The surface our antibody covers is a patch of short strands and connecting loops on WbbJ, a putative bacterial O-acetyl transferase of lipopolysaccharide biosynthesis. It offers charged side chains, exposed backbone and several hydrophobic faces. Every structure and binding effect here is a computer prediction, with nothing measured.

Here is the target: MILKLAKRYGLCGFIRLVRDVLLTRVFYRNCRIIRFPCYIRNDGSINFGENFTSGVGLRLDAFGRGVIFFSDNVQVNDYVHIASIESVTIGRDTLIASKVFITDHNHGSFKHSDPMSSPNIPPDMRTLESSAVVIGQRVWLGENVTVLPGTIIGNGVVVGANSVVRGSIPENTVIAGVPAKIIKKYNHETKLWEKA

And here is the starting Fv, numbered sequentially along each chain: VH: QVQLVQSGAEVKKPGSSVKVSCKASGYTFTDYQIEWVRQAPGQGLEWMGIINPGDGFTDYNQRFKGRVTITADESTSTAYMELSSLRSEDTAVYYCARTEGDSPHYLDLWGQGTLVTVSS VL: DIVMTQTPLSLSVTPGQPASISCRSSQSLLPFNVNGFLHWYLQKPGQSPQLLIYEASKRASGVPDRFSGSGSGTDFTLKISRVEAEDVGVYYCMQSLGRSATFGQGTKLEIK

At the outset, target Arg65 forms a salt bridge with VH Glu35, rests against VH Trp47, and hydrogen bonds to the backbone of VL Ser96 and Gly98. The third VH loop runs along target Asn42 to Gly44, while the first VL loop covers target Phe69. We compare each variant with the best design so far, which I call the reference.

We begin with isoleucine in place of VL Pro31: predicted binding goes up. Proline touches target Phe69, and isoleucine keeps that contact while also reaching target Thr89. The branched side chain probably covers these strands more fully. This variant becomes the reference.

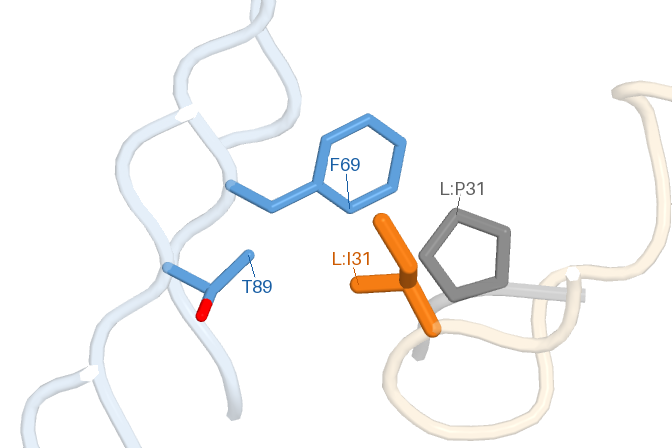
Isoleucine (orange) in place of VL Pro31 (gray), with target Phe69 and Thr89 in blue. The close-ups each come from a single predicted structure, whose polar contacts are dashed; the description keeps to bonds found in a majority of the models.

For the variant with serine in place of VL Gln95 and tyrosine in place of VL Arg99, predicted affinity declines sharply. The glutamine only grazes target Arg65, but the arginine lies against target Ile85, Glu86, Leu128 and Ser130, hydrogen bonding to Ser130 and the Leu128 backbone. Losing that network is a plausible cause, though the variant has no reliable pose and the two substitutions cannot be separated. We keep neither.

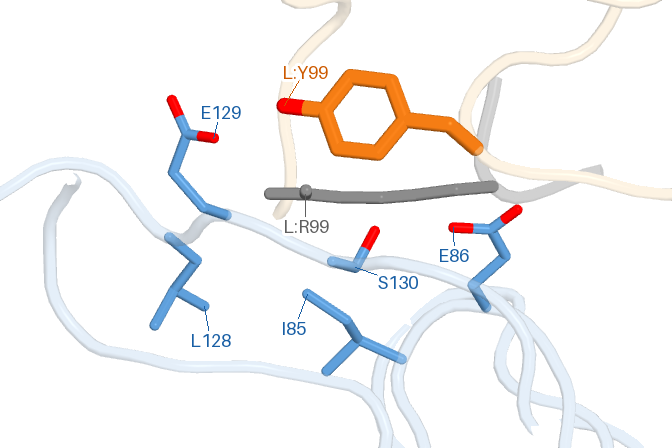
Tyrosine in place of VL Arg99, overlaid on the reference pose, with target Ile85, Glu86 and Leu128 to Ser130.

As for leucine in place of VH Gly101 with tryptophan in place of VL Phe32, this variant is predicted to bind more tightly. Leucine packs against target Asp43, which glycine hardly reaches. Tryptophan keeps target Ser71 and Thr89 to Gly91 but gives up Phe69 and Phe70. Either substitution could supply the gain, and both go forward.

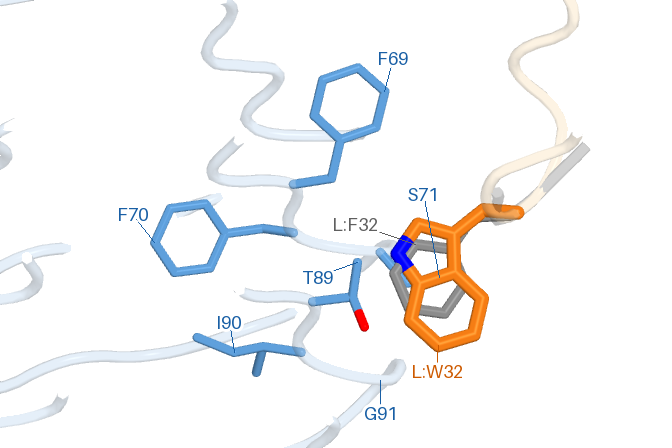
Tryptophan in place of VL Phe32, with target Phe69 to Ser71 and Thr89 to Gly91.

My expectation is that proline in place of VL Ser96, with valine in place of VL Ala101, weakens binding greatly. The serine backbone bonds to target Arg65, and the alanine just brushes it. No dependable pose emerges, but proline may distort that backbone and valine may crowd the arginine. The reference stays.

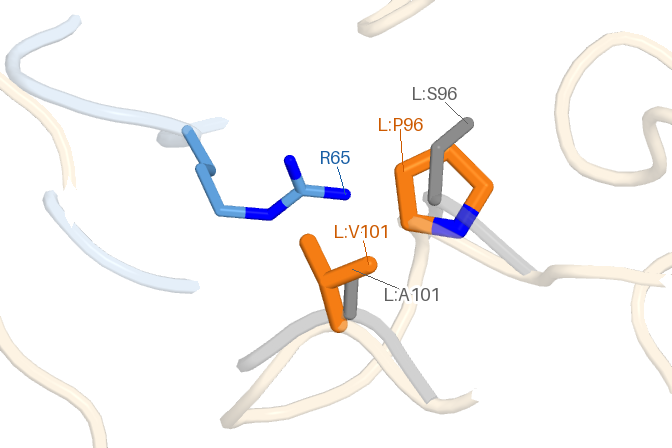
Proline in place of VL Ser96 and valine in place of VL Ala101, overlaid on the reference pose beside target Arg65.

The variant with glycine in place of VL Trp32 and phenylalanine in place of VL Val34 is expected to bind about as well as the reference. Glycine loses the tryptophan's packing, and phenylalanine trades valine's contact with target Phe69 for a faint touch on Asn47. VL Phe37 also leaves target Phe69, while VH Phe57 gains target Ile85. These contacts do not explain why so much lost packing costs so little. Neither substitution is kept.

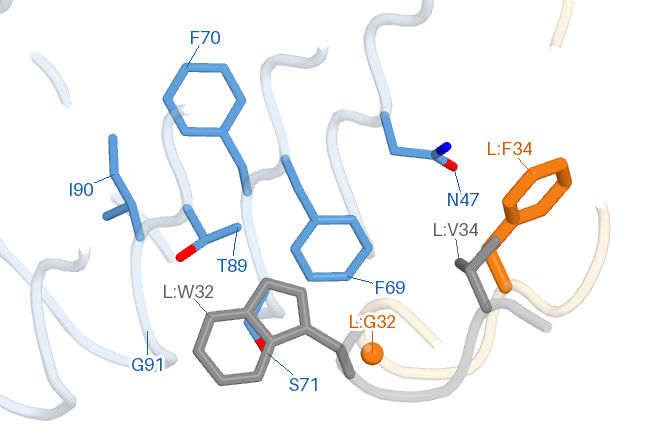
Glycine in place of VL Trp32 and phenylalanine in place of VL Val34, with target Asn47, Phe69 to Ser71 and Thr89 to Gly91.

Introduce tyrosine in place of both VH Asn52 and VL Ser96, and you get a steep decline in predicted binding. In the reference, the asparagine hydrogen bonds to target Asp43 and the serine backbone to target Arg65. Large rings may not fit these polar sites, although we have no trustworthy pose to check. Both are dropped.

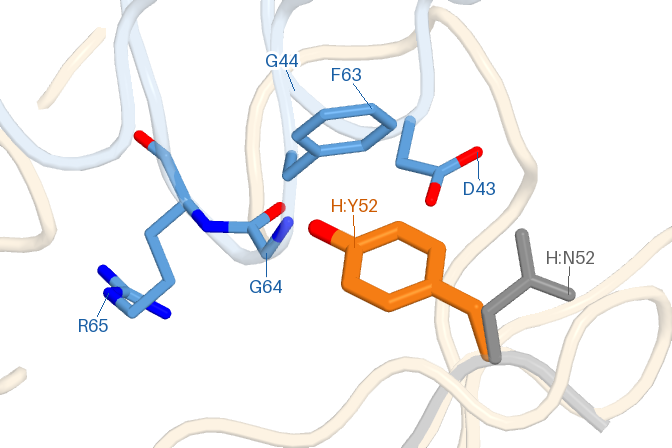
Tyrosine in place of VH Asn52, overlaid on the reference pose, with target Asp43, Gly44 and Phe63 to Arg65.

Next, methionine in place of VL Val34 and tryptophan in place of VL Arg99: computed binding goes far down. Methionine keeps target Phe69 and adds Asn47, while VL Phe37 loses Phe69 and VH Phe57 gains target Ile85. Tryptophan lies against target Glu86, Glu129 and Ser130, and its backbone bonds to Arg65. But the hydrogen bonds to target Leu128 and Ser130 disappear, along with a positive charge near Glu86, and those losses may outweigh the gains. The reference stands.

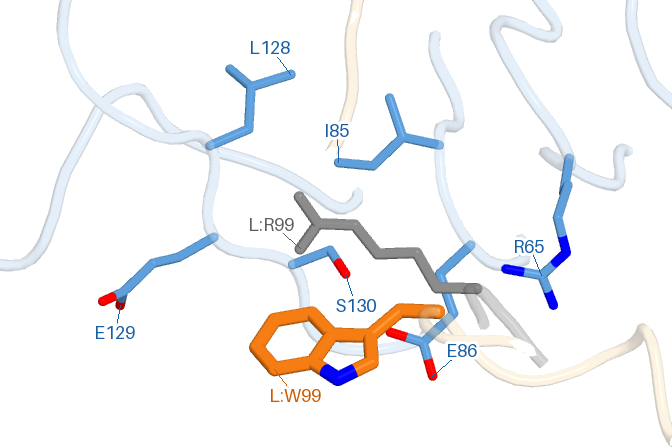
Tryptophan in place of VL Arg99, with target Arg65, Ile85, Glu86 and Leu128 to Ser130.

For the variant with tyrosine in place of VL Ala101, modelled affinity falls steeply. This lone substitution yields no reliable pose. Since alanine sits at the edge of target Arg65, I infer that there is little room for a ring, and that a residue can matter by staying small. We keep alanine.

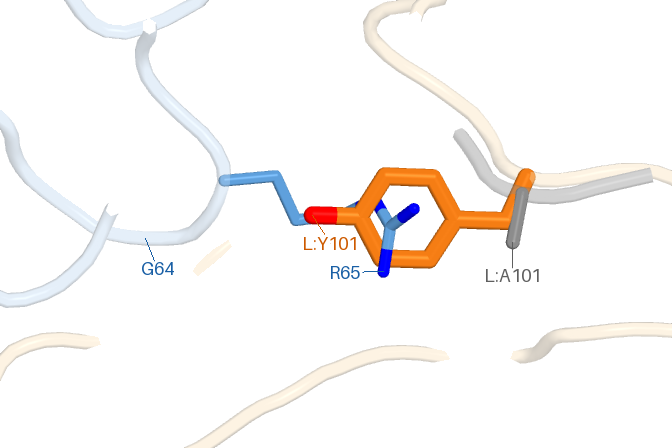
Tyrosine in place of VL Ala101, overlaid on the reference pose, with target Gly64 and Arg65.

As for tryptophan in place of VL Arg99 by itself, the prediction is much looser binding. Here the complex cannot be placed with confidence. The substitution is damaging without any change at VL position 34, presumably because a rigid, neutral indole cannot reproduce arginine's hydrogen bonds to target Leu128 and Ser130. Arginine stays.

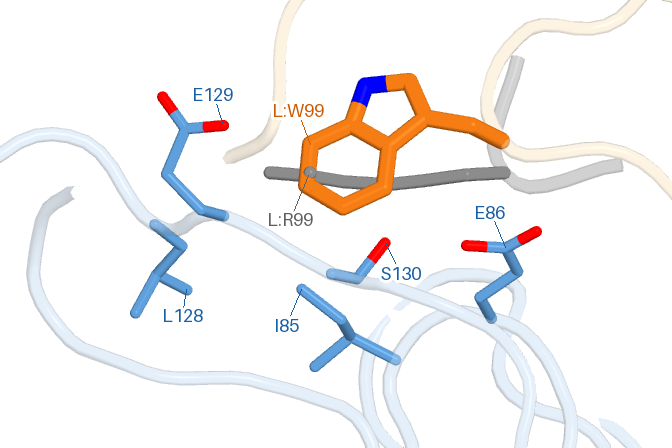
Tryptophan in place of VL Arg99, with target Ile85, Glu86 and Leu128 to Ser130.

I expect arginine in place of VL Ser96 to weaken binding severely. Serine bonds to target Arg65 through its backbone, yet the side chain evidently matters too. With no credible pose, we can only suspect bulk, as with tyrosine, perhaps compounded by repulsion between two arginines. We retain serine.

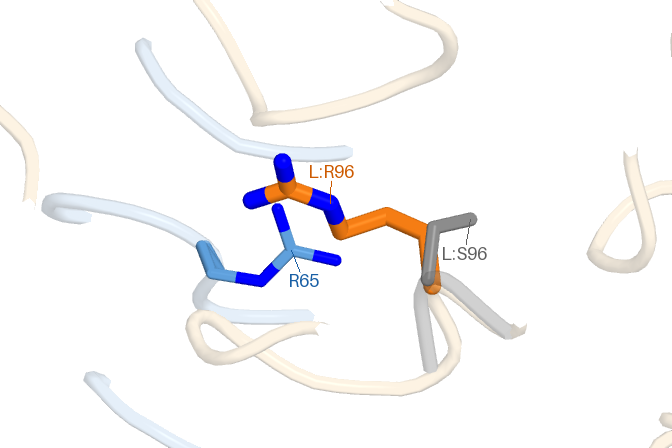
Arginine in place of VL Ser96, overlaid on the reference pose beside target Arg65.

The variant with lysine in place of VH Asp55, phenylalanine in place of VL Arg99 and glutamine in place of VL Ala101 is predicted to bind far less avidly. VH Asp55 lies near the like charge of target Asp43, so lysine looks chemically reasonable. However, phenylalanine lacks arginine's hydrogen bonding groups, and glutamine adds bulk near target Arg65, which could mask any benefit. The pose is uncertain, and all three are set aside.

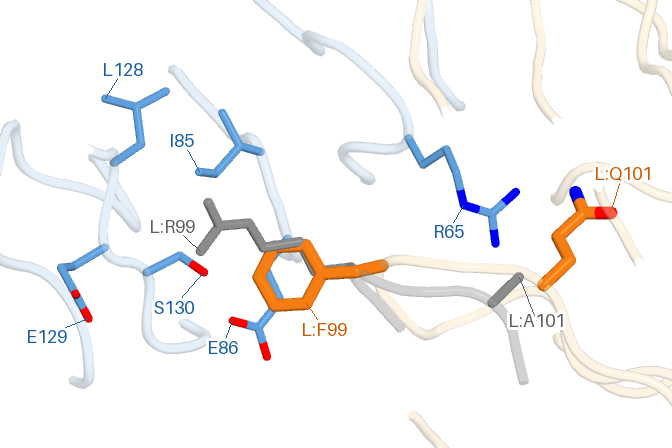
Phenylalanine in place of VL Arg99 and glutamine in place of VL Ala101, with target Arg65, Ile85, Glu86 and Leu128 to Ser130.

Put arginine in place of VL Trp32, and you get a large drop in computed binding. Tryptophan covers target Ser71 and Thr89 to Gly91, whereas arginine meets target Phe69, Gly91 and Val134 in a different pose. Because the variant carrying glycine here holds steady, an unwelcome charge seems a likelier cause than the missing ring. The reference is unchanged.

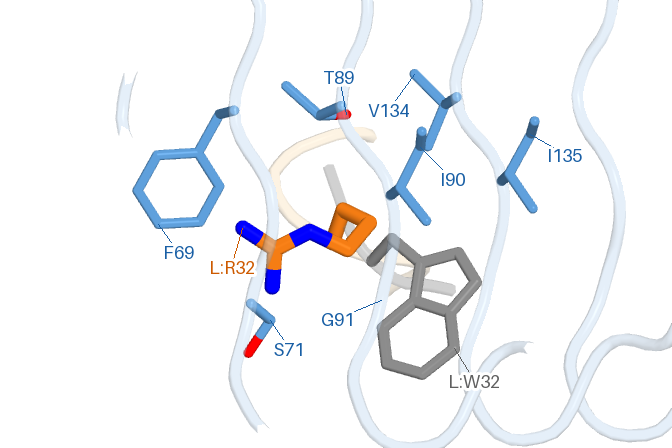
Arginine in place of VL Trp32, with the old binder overlaid on the new pose, near target Phe69, Gly91 and Val134.

Now aspartate in place of VH Gly54 and glycine in place of VH Asp102: predicted binding goes up. VH position 54 makes no steady target contact either way. Glycine keeps the backbone hydrogen bonds to target Asn42, Asp43 and Gly44 but sheds aspartate's other contacts with Asn42. VH Ser103 also loses its bond to target Gly44, and VL Arg99 its packing against target Leu128. The contacts alone do not explain the gain, though removing a negative charge near target Asp43 may help. Both substitutions enter the reference.

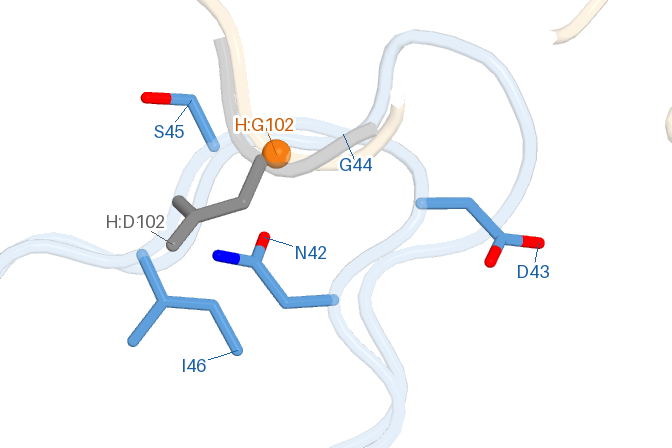
Glycine in place of VH Asp102, with target Asn42 to Ile46.

For the variant with asparagine in place of VH Leu101, phenylalanine in place of VL Trp32 and lysine in place of VL Leu97, modelled affinity improves. Asparagine still packs against target Asp43, and lysine, like the leucine before it, scarcely meets the target. In the current reference, tryptophan rests only on target Ser71, while phenylalanine spans Phe69 to Ser71 and Thr89 to Gly91. VL Ile31 also gains target Val67. That broader packing may account for the result, but no substitution is isolated. All three go forward.

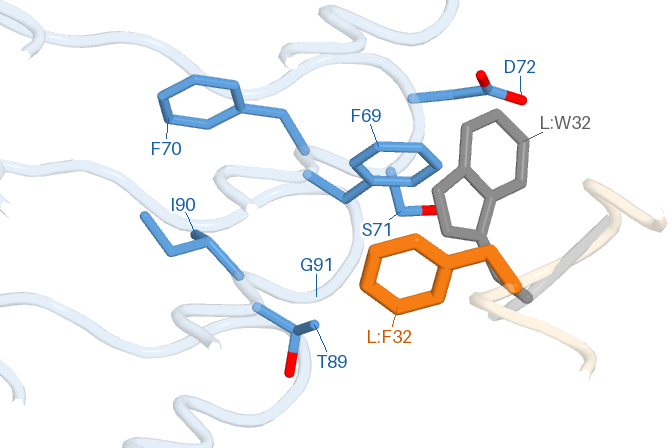
Phenylalanine in place of VL Trp32, with target Phe69 to Asp72 and Thr89 to Gly91.

Turning to aspartate in place of VH Gly102, phenylalanine in place of VH His105 and proline in place of VL Phe32, the variant is predicted to bind far more loosely. Histidine hydrogen bonds to the backbone of target Asp43 and Gly64, which a phenyl ring cannot do. Aspartate restores a charge near Asp43, and proline removes a broadly packed ring. Without a reliable pose or separate variants, we cannot apportion the loss. None is kept.

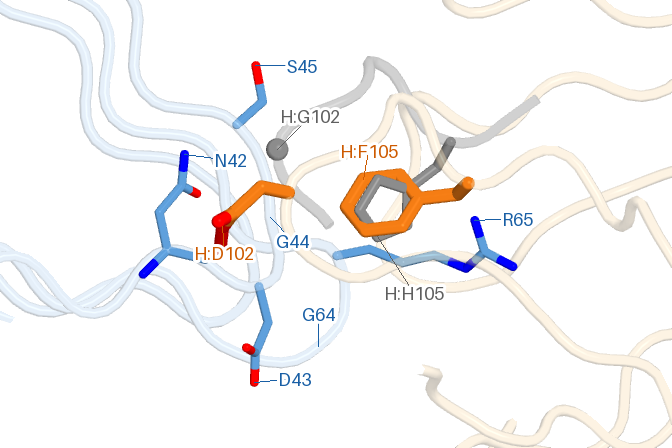
Phenylalanine in place of VH His105 and aspartate in place of VH Gly102, with target Asn42 to Ser45, Gly64 and Arg65.

The best design overall therefore carries VH Asp54, Asn101 and Gly102 with VL Ile31 and Lys97. Its modelled interface is confident, and it is predicted to bind far better than the start.

Here is its sequence: VH: QVQLVQSGAEVKKPGSSVKVSCKASGYTFTDYQIEWVRQAPGQGLEWMGIINPDDGFTDYNQRFKGRVTITADESTSTAYMELSSLRSEDTAVYYCARTENGSPHYLDLWGQGTLVTVSS VL: DIVMTQTPLSLSVTPGQPASISCRSSQSLLIFNVNGFLHWYLQKPGQSPQLLIYEASKRASGVPDRFSGSGSGTDFTLKISRVEAEDVGVYYCMQSKGRSATFGQGTKLEIK

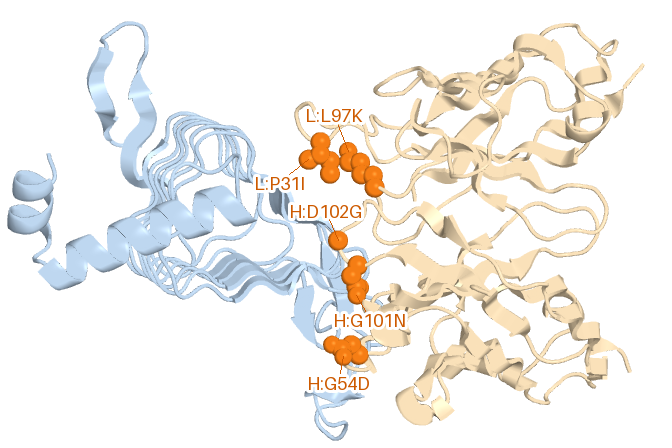
The whole final complex, with the target pale blue, the binder pale orange and side chains that differ from the start as orange spheres.

So what does this target want? Around target Arg65, the predictions favor an acid at VH 35, an aromatic ring at VH 47 and an undisturbed third VL loop, with small residues at VL 96 and 101. Along target Asn42 to Gly44, they favor hydrogen bonds from VH Gln33, Asn52 and His105, and from the backbone of VH 102, probably best without an acidic side chain. They consistently favor arginine at VL 99, reaching target Leu128 and Ser130.

Hydrophobic packing completes the modelled interface, with VH Phe57 against target Phe63 and Ile85, and VL Ile31 and Phe32 over target Phe69, although a ring at VL 32 does not appear essential. The predictions argue against aromatics at VL 99, arginine at VL 32, and added bulk at VL 96 or 101 beside target Arg65.